Target, the outer-membrane lipoprotein LolB from Pseudomonadota: MTCRLPAAALAAALFAALAGCAHAPSAPEPPASQPAQAGRRFWQGRLALQVESEPPQSYAASFTLSGTPEAGELHLTSPVGSTLALMRWQPGQASLQQGAQTETYASLQDMTARATGAPLPVAALFSWLRGQPQASADWHADLSRVAEGRLYARRLQPLPTAQLKVVFEP

Starting design, a 76-residue minibinder: MKYTKEQIEQEFEELLYLYDNGGEITKEELFEKMKKELKKQYPDEEFQELVLKKMREFFKKGPNYDEYVEYLKKNQ

Structure prediction before any mutation:
């Protein structure tokens, strides 16, 4: 007669199964150790952008860049550590947060074409900071010092010309 | 003692790299840009002064800015 009390054990088993299925993080992929091709996915440093307008304009920030061109984040901070801009993107969506304002875009490419006051070639940075050539429409990169944590890129067209210099942890 | 020579040299080189534009500005303009950025980023006045000392030595007794620019062009 007492052998029929295993109902409590079945309830415990169902609870454990539900807990496993309710895996909380919506991370769609395990942290699959992508091969060496995935490469580095995080950089931090400083950047300076100079726009050769009249008068000339200069912008400087500390940055962190993480992820890939398909899904990632660029965080720009002032010298005192306050957020200047937070850019996030994933397939089908990108966002730019500046202060209390958040703007949404269809993609990283859409966001960088429309939203940035300064033309940063964000998608190409992932390749350039790895020391890899990457075509970026109007930008030309000098990769000769990337192993030393230094990147130079210049946009010659459209006018005014712009120059980007990056100092980063190699 | 509080700061190593390597820390001072690294900050100096990073500022020089970030603001050097291949000789398109004068060395006086470059010095002032580097000084302005240094003071914005580092509230520690001892560190600021150590880096400023390195900057003054570079611009005074090192190769002048024109020679520095030619060196950079040769060693791209």
């Amino acid at each position: 007669m007492t052998c029929r009390l295993p109902a409590a054990a079945l309830a415990a088993a169902l609870f454990a199964a539900l807990a496993g299925c309710a895996h909380a993080p919506s991370a769609p992929e395990p942290p699959a150790s992508q091969p060496a091709q995935a490469g580095r996915r995080f950089w931090q440093g400083r950047l300076a952008l100079q726009v050769e307008s009249e008068p000339p304009q200069s912008y400087a920030a500390s940055f962190t860049l993480s992820g890939t061109p398909e899904a990632g984040e660029l965080h720009l901070t002032s010298p005192v550590g306050s957020t200047l801009a937070l850019m996030r993107w994933q397939p089908g969506q990108a966002s730019l947060q500046q202060g209390a304002q958040t703007e949404t875009y269809a993609s990283l490419q859409d966001m960088t074409a429309r939203a940035t006051g300064a033309p940063l070639p964000v998608a190409a940075l992932f390749s350039w900071l790895r020391g890899q050539p990457q075509a970026s429409a109007d930008w030309h990169a000098d990769l000769s010092r990337v192993a030393e944590g230094r990147l130079y890129a210049r946009r010659l067209q459209p006018l005014p010309t712009a120059q980007l210099k990056v100092v980063f942890e190699p | 003692m509080k700061y190593t020579k390597e820390q001072i040299e690294q900050e100096f080189e990073e500022l020089l790299y970030l603001y050097d534009n291949g000789g398109e500005i004068t060395k006086e303009e470059l010095f002032e840009k580097m000084k302005k950025e240094l003071k914005k980023q580092y509230p520690d006045e001892e560190f600021q002064e150590l880096v400023l000392k390195k900057m003054r030595e570079f611009f005074k007794k090192g190769p002048n800015y024109d020679e520095y620019v030619e060196y950079l062009k040769k060693n791209q």

The site lies mostly on LolB's β-strands, where nonpolar Leu47, Ala48, Leu151 and Val167 sit among basic Arg46, Arg150, Arg154 and Lys165. Nearby target loops supply Glu52, Pro79 and Arg145. The binder meets this surface mainly through its first helix. All structures here are modelled, and effects on binding are predicted from them rather than measured. Each variant is compared with the current lead, initially the starting design.

## Variant 1: L18T

L18T, in helix 1, sharply decreases predicted affinity. The binder's Leu18 rests against target Arg46, Leu47, Ala48, Lys165 and Val167, whereas the threonine variant has no reliable placement. A shorter, partly polar side chain probably covers this patch poorly, and threonine's β-branching is also unfavorable in helices.

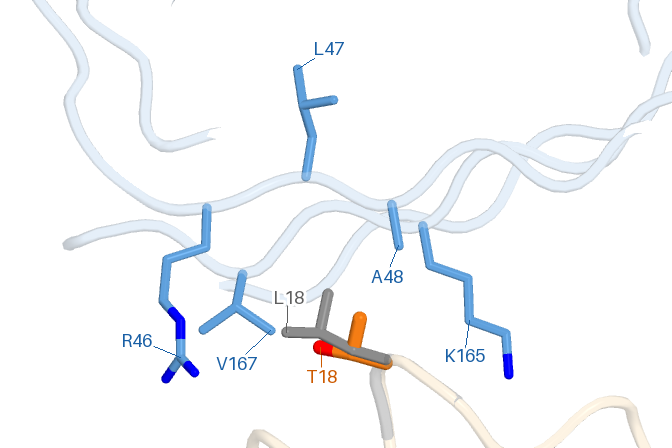
L18T laid onto the earlier pose, with the old side chain gray, the new one orange, and target Arg46, Leu47, Ala48, Lys165 and Val167 blue. These views use one predicted model apiece and draw its polar contacts as dashes; the description keeps to bonds found in a majority of the models.

## Variant 2: E11Q

E11Q makes a far poorer predicted binder. Glu11, on binder helix 1, forms a salt bridge with target Arg46; with glutamine, the binding mode becomes uncertain. Since the two side chains are nearly the same shape, the lost negative charge is the likely cause.

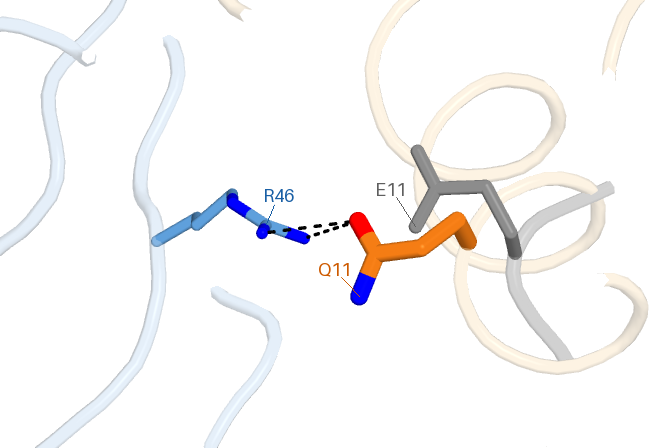
E11Q beside target Arg46.

## Variant 3: Y17D

Y17D is expected to reduce affinity greatly. Tyr17, on binder helix 1, lies against target Arg150, Leu151 and Lys165. It hydrogen-bonds to the Leu151 backbone and, through its own backbone, to Lys165. The aspartate variant cannot be placed with confidence, suggesting that a complementary charge cannot replace the ring's broad packing surface.

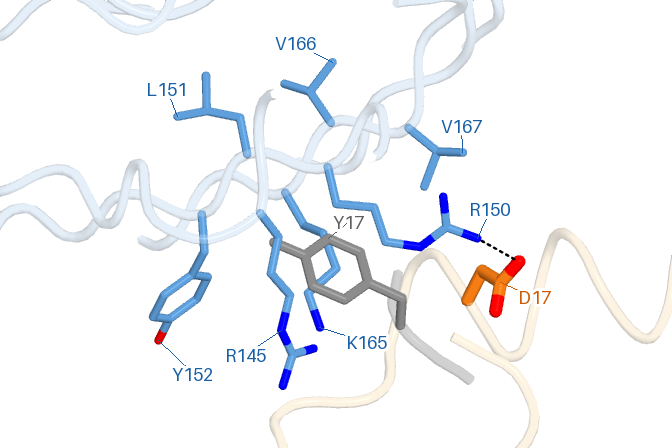
Y17D among target residues including Arg150, Leu151 and Lys165.

## Variant 4: L18D

With L18D, the design ranks far worse. Leucine's packing around target Leu47, Ala48 and Val167 gives way to an unresolved interface. Although target Arg46 and Lys165 border this spot, stripping water from a carboxylate probably costs more than their charges repay.

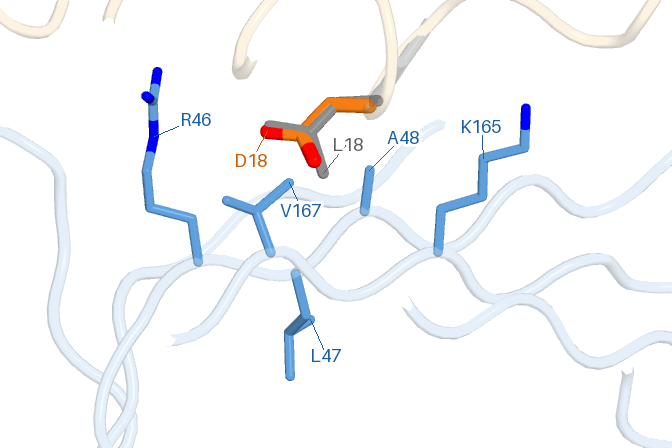
L18D superimposed on the earlier pose, with target Arg46, Leu47, Ala48, Lys165 and Val167.

## Variant 5: L18R

Predicted affinity decreases steeply with L18R. No dependable arrangement replaces the leucine's fit against the strands. Arginine has a hydrocarbon stem, but its charged tip would plausibly crowd the patch and repel target Arg46 and Lys165.

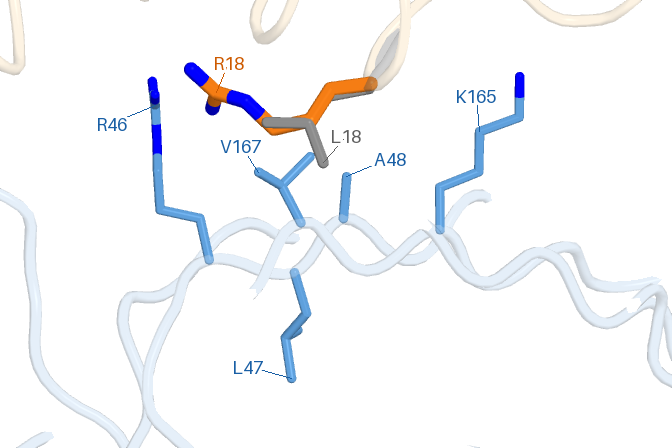
L18R overlaid on the earlier pose, near target Arg46, Ala48, Lys165 and Val167.

## Variant 6: L18A

L18A yields a much poorer predicted binder, again without a well-defined complex. Alanine is nonpolar and favors helices, so those properties alone seem insufficient. Position 18 apparently also needs leucine's bulk to reach across target Leu47, Ala48 and Val167.

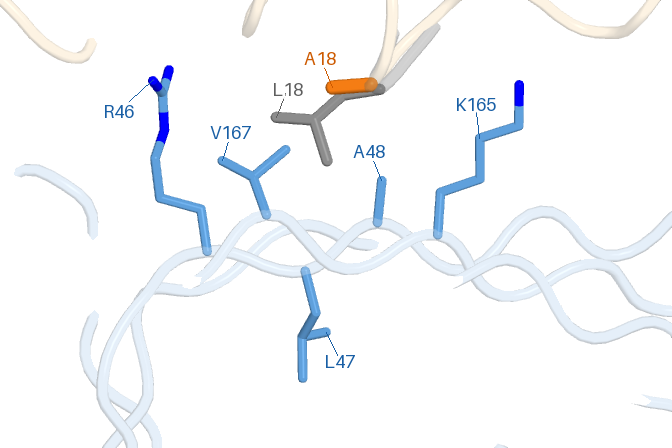
L18A placed on the earlier pose, facing target Arg46, Leu47, Ala48, Lys165 and Val167.

## Variant 7: Y19A

Y19A ranks worse, leaving the starting design as the current lead. Tyr19, at the end of binder helix 1, only grazes target Gln50, Ser58 and Ala60, yet the alanine variant has no trustworthy placement. Such light contacts do not readily explain the loss.

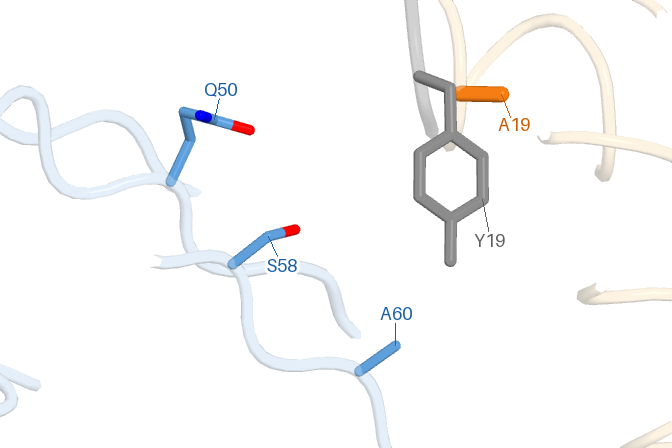
Y19A with target Gln50, Ser58 and Ala60.

## Variant 8: Y17W

Y17W increases predicted affinity, and this variant becomes the current lead. Tryptophan keeps tyrosine's packing against target Arg150, Leu151 and Lys165 and extends it to Arg145, Tyr152 and Val167. Its backbone still bonds to target Lys165, while a hydrogen bond to the target backbone at Val166 replaces the one at Leu151.

Elsewhere, binder Tyr65 now leans on target Arg145 and binder Asp66 forms a salt bridge with it, though binder Gln41 loses its hydrogen bond to target Arg46. The larger ring probably helps by covering more of a surface whose nonpolar groups and long basic side chains suit aromatics.

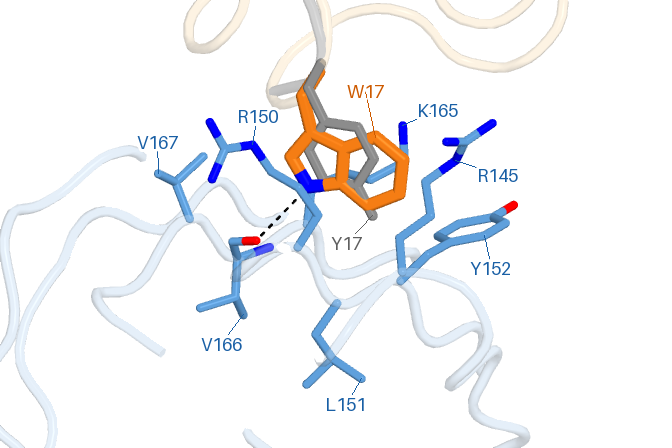
Y17W amid target Arg145, Arg150, Leu151, Tyr152, Lys165, Val166 and Val167.

## Variant 9: E13D

E13D is expected to reduce affinity. Glu13, on binder helix 1, makes a salt bridge with target Arg150, which aspartate scarcely reaches. The binder also loses Tyr19's packing against target Ala48 and the contacts of Tyr65 and Asp66 with target Arg145. The charge is unchanged, so side-chain length appears to matter.

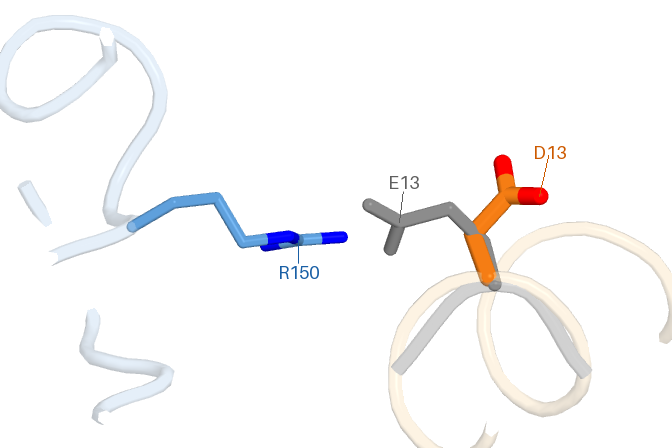
E13D next to target Arg150.

## Variant 10: P63S

P63S gives a far better predicted binder and joins Y17W in the current lead. Neither proline nor serine at this binder loop position touches the target consistently, so contacts do not explain the gain. Freeing the backbone from proline's ring might help seat helix 4, which carries Tyr65 and Asp66, but that is conjecture.

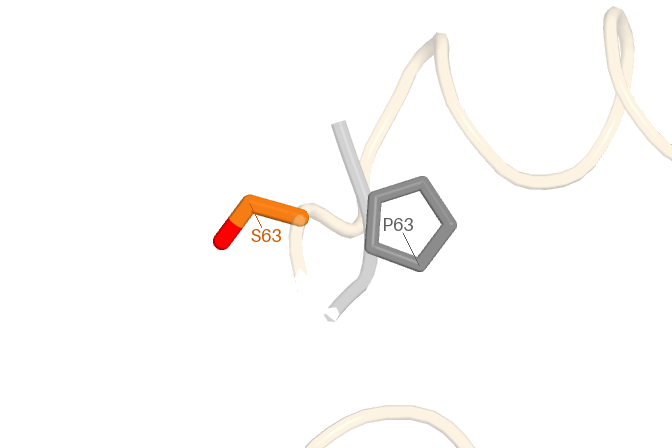
P63S, with no target residue near enough to be drawn.

## Variant 11: E13H

E13H causes a large decrease in predicted affinity. Glutamate pairs with target Arg150, whereas histidine leaves the binder's position in doubt. Histidine is mostly uncharged at neutral pH, so this result and E13D together suggest a need for both negative charge and reach.

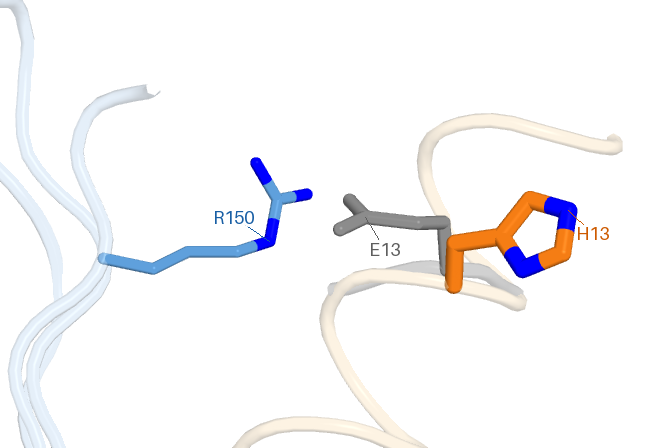
E13H alongside target Arg150.

## Variant 12: E24W

The loop change E24W ranks far worse. Binder Glu24 sits near the like-charged target Glu52 but forms a salt bridge with target Arg154. Tryptophan would remove both the repulsion and the attraction, and no convincing complex emerges. The salt bridge may matter more than the repulsion, or the ring may be too bulky.

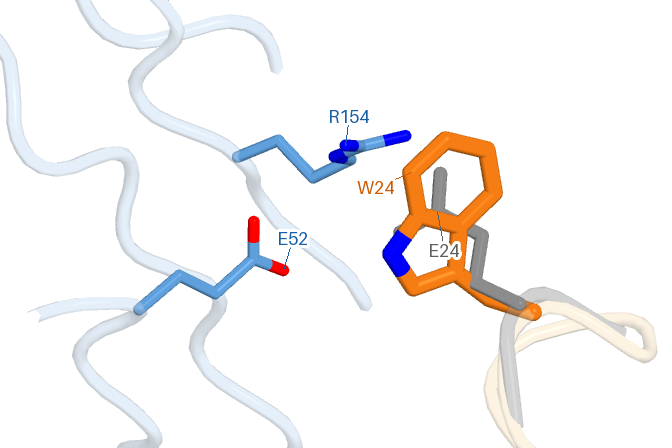
E24W laid over the earlier pose, with target Glu52 and Arg154.

## Variant 13: Q41M

Q41M, in helix 2, is expected to reduce affinity substantially. Binder Gln41 rests on target Pro79 in the current lead, while the methionine variant lacks a reliable binding mode. Methionine should also be able to lie against proline, so that contact leaves the result unexplained, though the polar amide may matter.

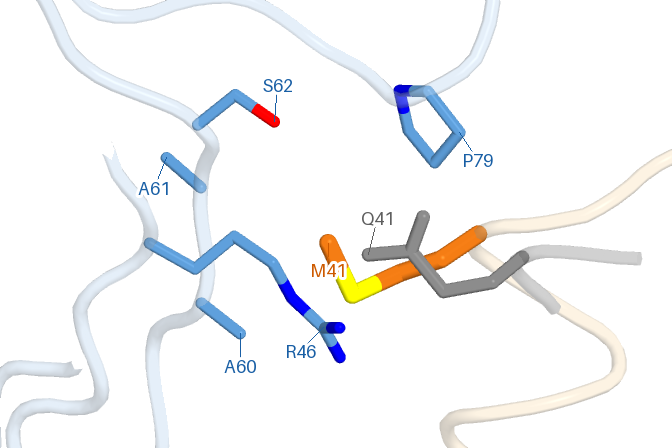
Q41M with target Arg46, Ala60, Ala61, Ser62 and Pro79.

## Variant 14: K40L

K40L leaves predicted affinity essentially unchanged and is not carried forward. At this position on binder helix 2, lysine and leucine both merely brush target Pro79. The side chain is probably too peripheral for either its charge or its hydrophobicity to count for much.

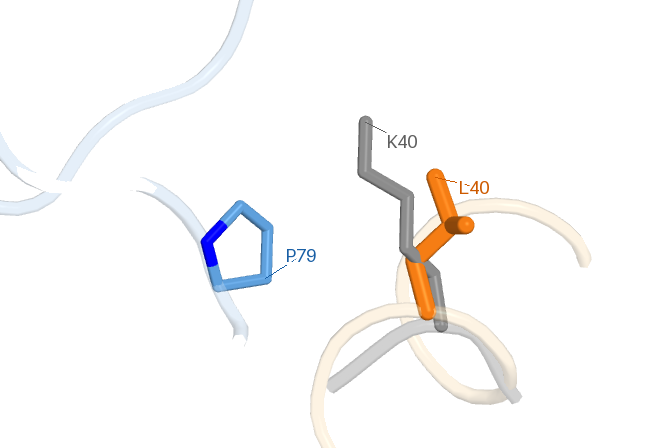
K40L near target Pro79.

## Variant 15: E14T

E14T produces a poorer predicted binder. Glu14, on binder helix 1, forms a salt bridge with target Arg46 and lies against target Val167; threonine only packs against Arg46. A new hydrogen bond from binder Tyr65 to target Arg150 apparently does not make up for the lost charge and reach.

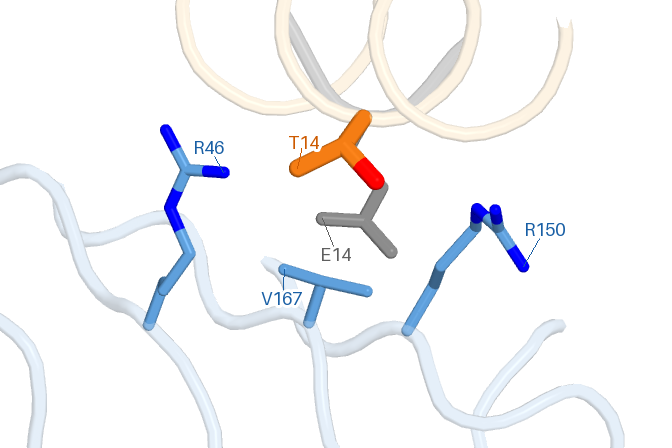
E14T with target Arg46, Arg150 and Val167.

## Variant 16: Y19I

With Y19I, predicted affinity decreases sharply. Binder Tyr19 sits against target Ala48 in the current lead, but the isoleucine variant cannot be positioned reliably. Taken with Y19A, this suggests that tyrosine's flat ring or hydroxyl supplies something these aliphatic side chains lack.

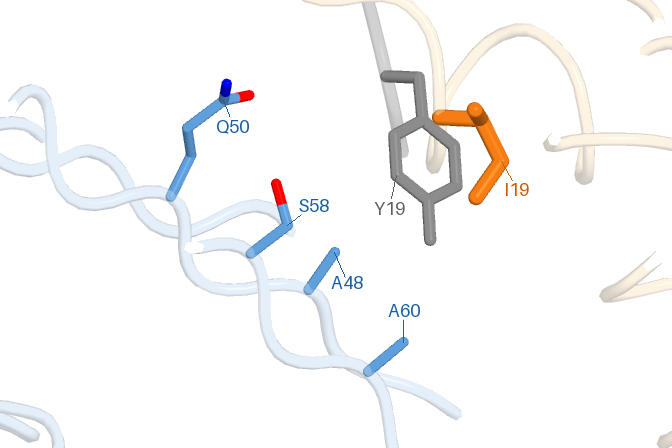
Y19I facing target Ala48, Gln50, Ser58 and Ala60.

## The resulting design and what LolB asks of a binder

The best design overall carries Y17W and P63S and ranks far better than the start: MKYTKEQIEQEFEELLWLYDNGGEITKEELFEKMKKELKKQYPDEEFQELVLKKMREFFKKGSNYDEYVEYLKKNQ

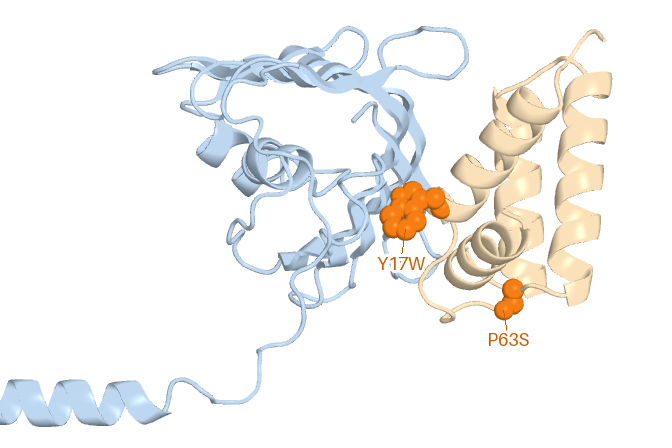
The whole final complex, with LolB pale blue, the binder pale orange, and the side chains changed by Y17W and P63S as orange spheres.

The predictions favor a helix that presses large hydrophobic side chains onto LolB's strands. Binder position 17 does best with tryptophan, spread across the target surface around Arg150, Tyr152 and Lys165. Position 18 prefers leucine over the small, polar and charged replacements tried, and position 19 prefers tyrosine to alanine or isoleucine.

Around that core, they favor glutamates that reach the target's arginines: binder Glu11 and Glu14 to Arg46, Glu13 to Arg150, and Glu24 to Arg154. Binder Tyr65 and Asp66 engage target Arg145, binder Lys33 hydrogen-bonds to target Gln50, and the backbone of binder Asp20 bonds to target Lys165, although these positions remain untested. Serine at binder position 63 and glutamine at 41 are preferred for reasons the contacts do not reveal, while position 40 accepts lysine or leucine.

By these predictions, the changes to avoid are shrinking or charging the hydrophobic core, and shortening or neutralizing the glutamates around it.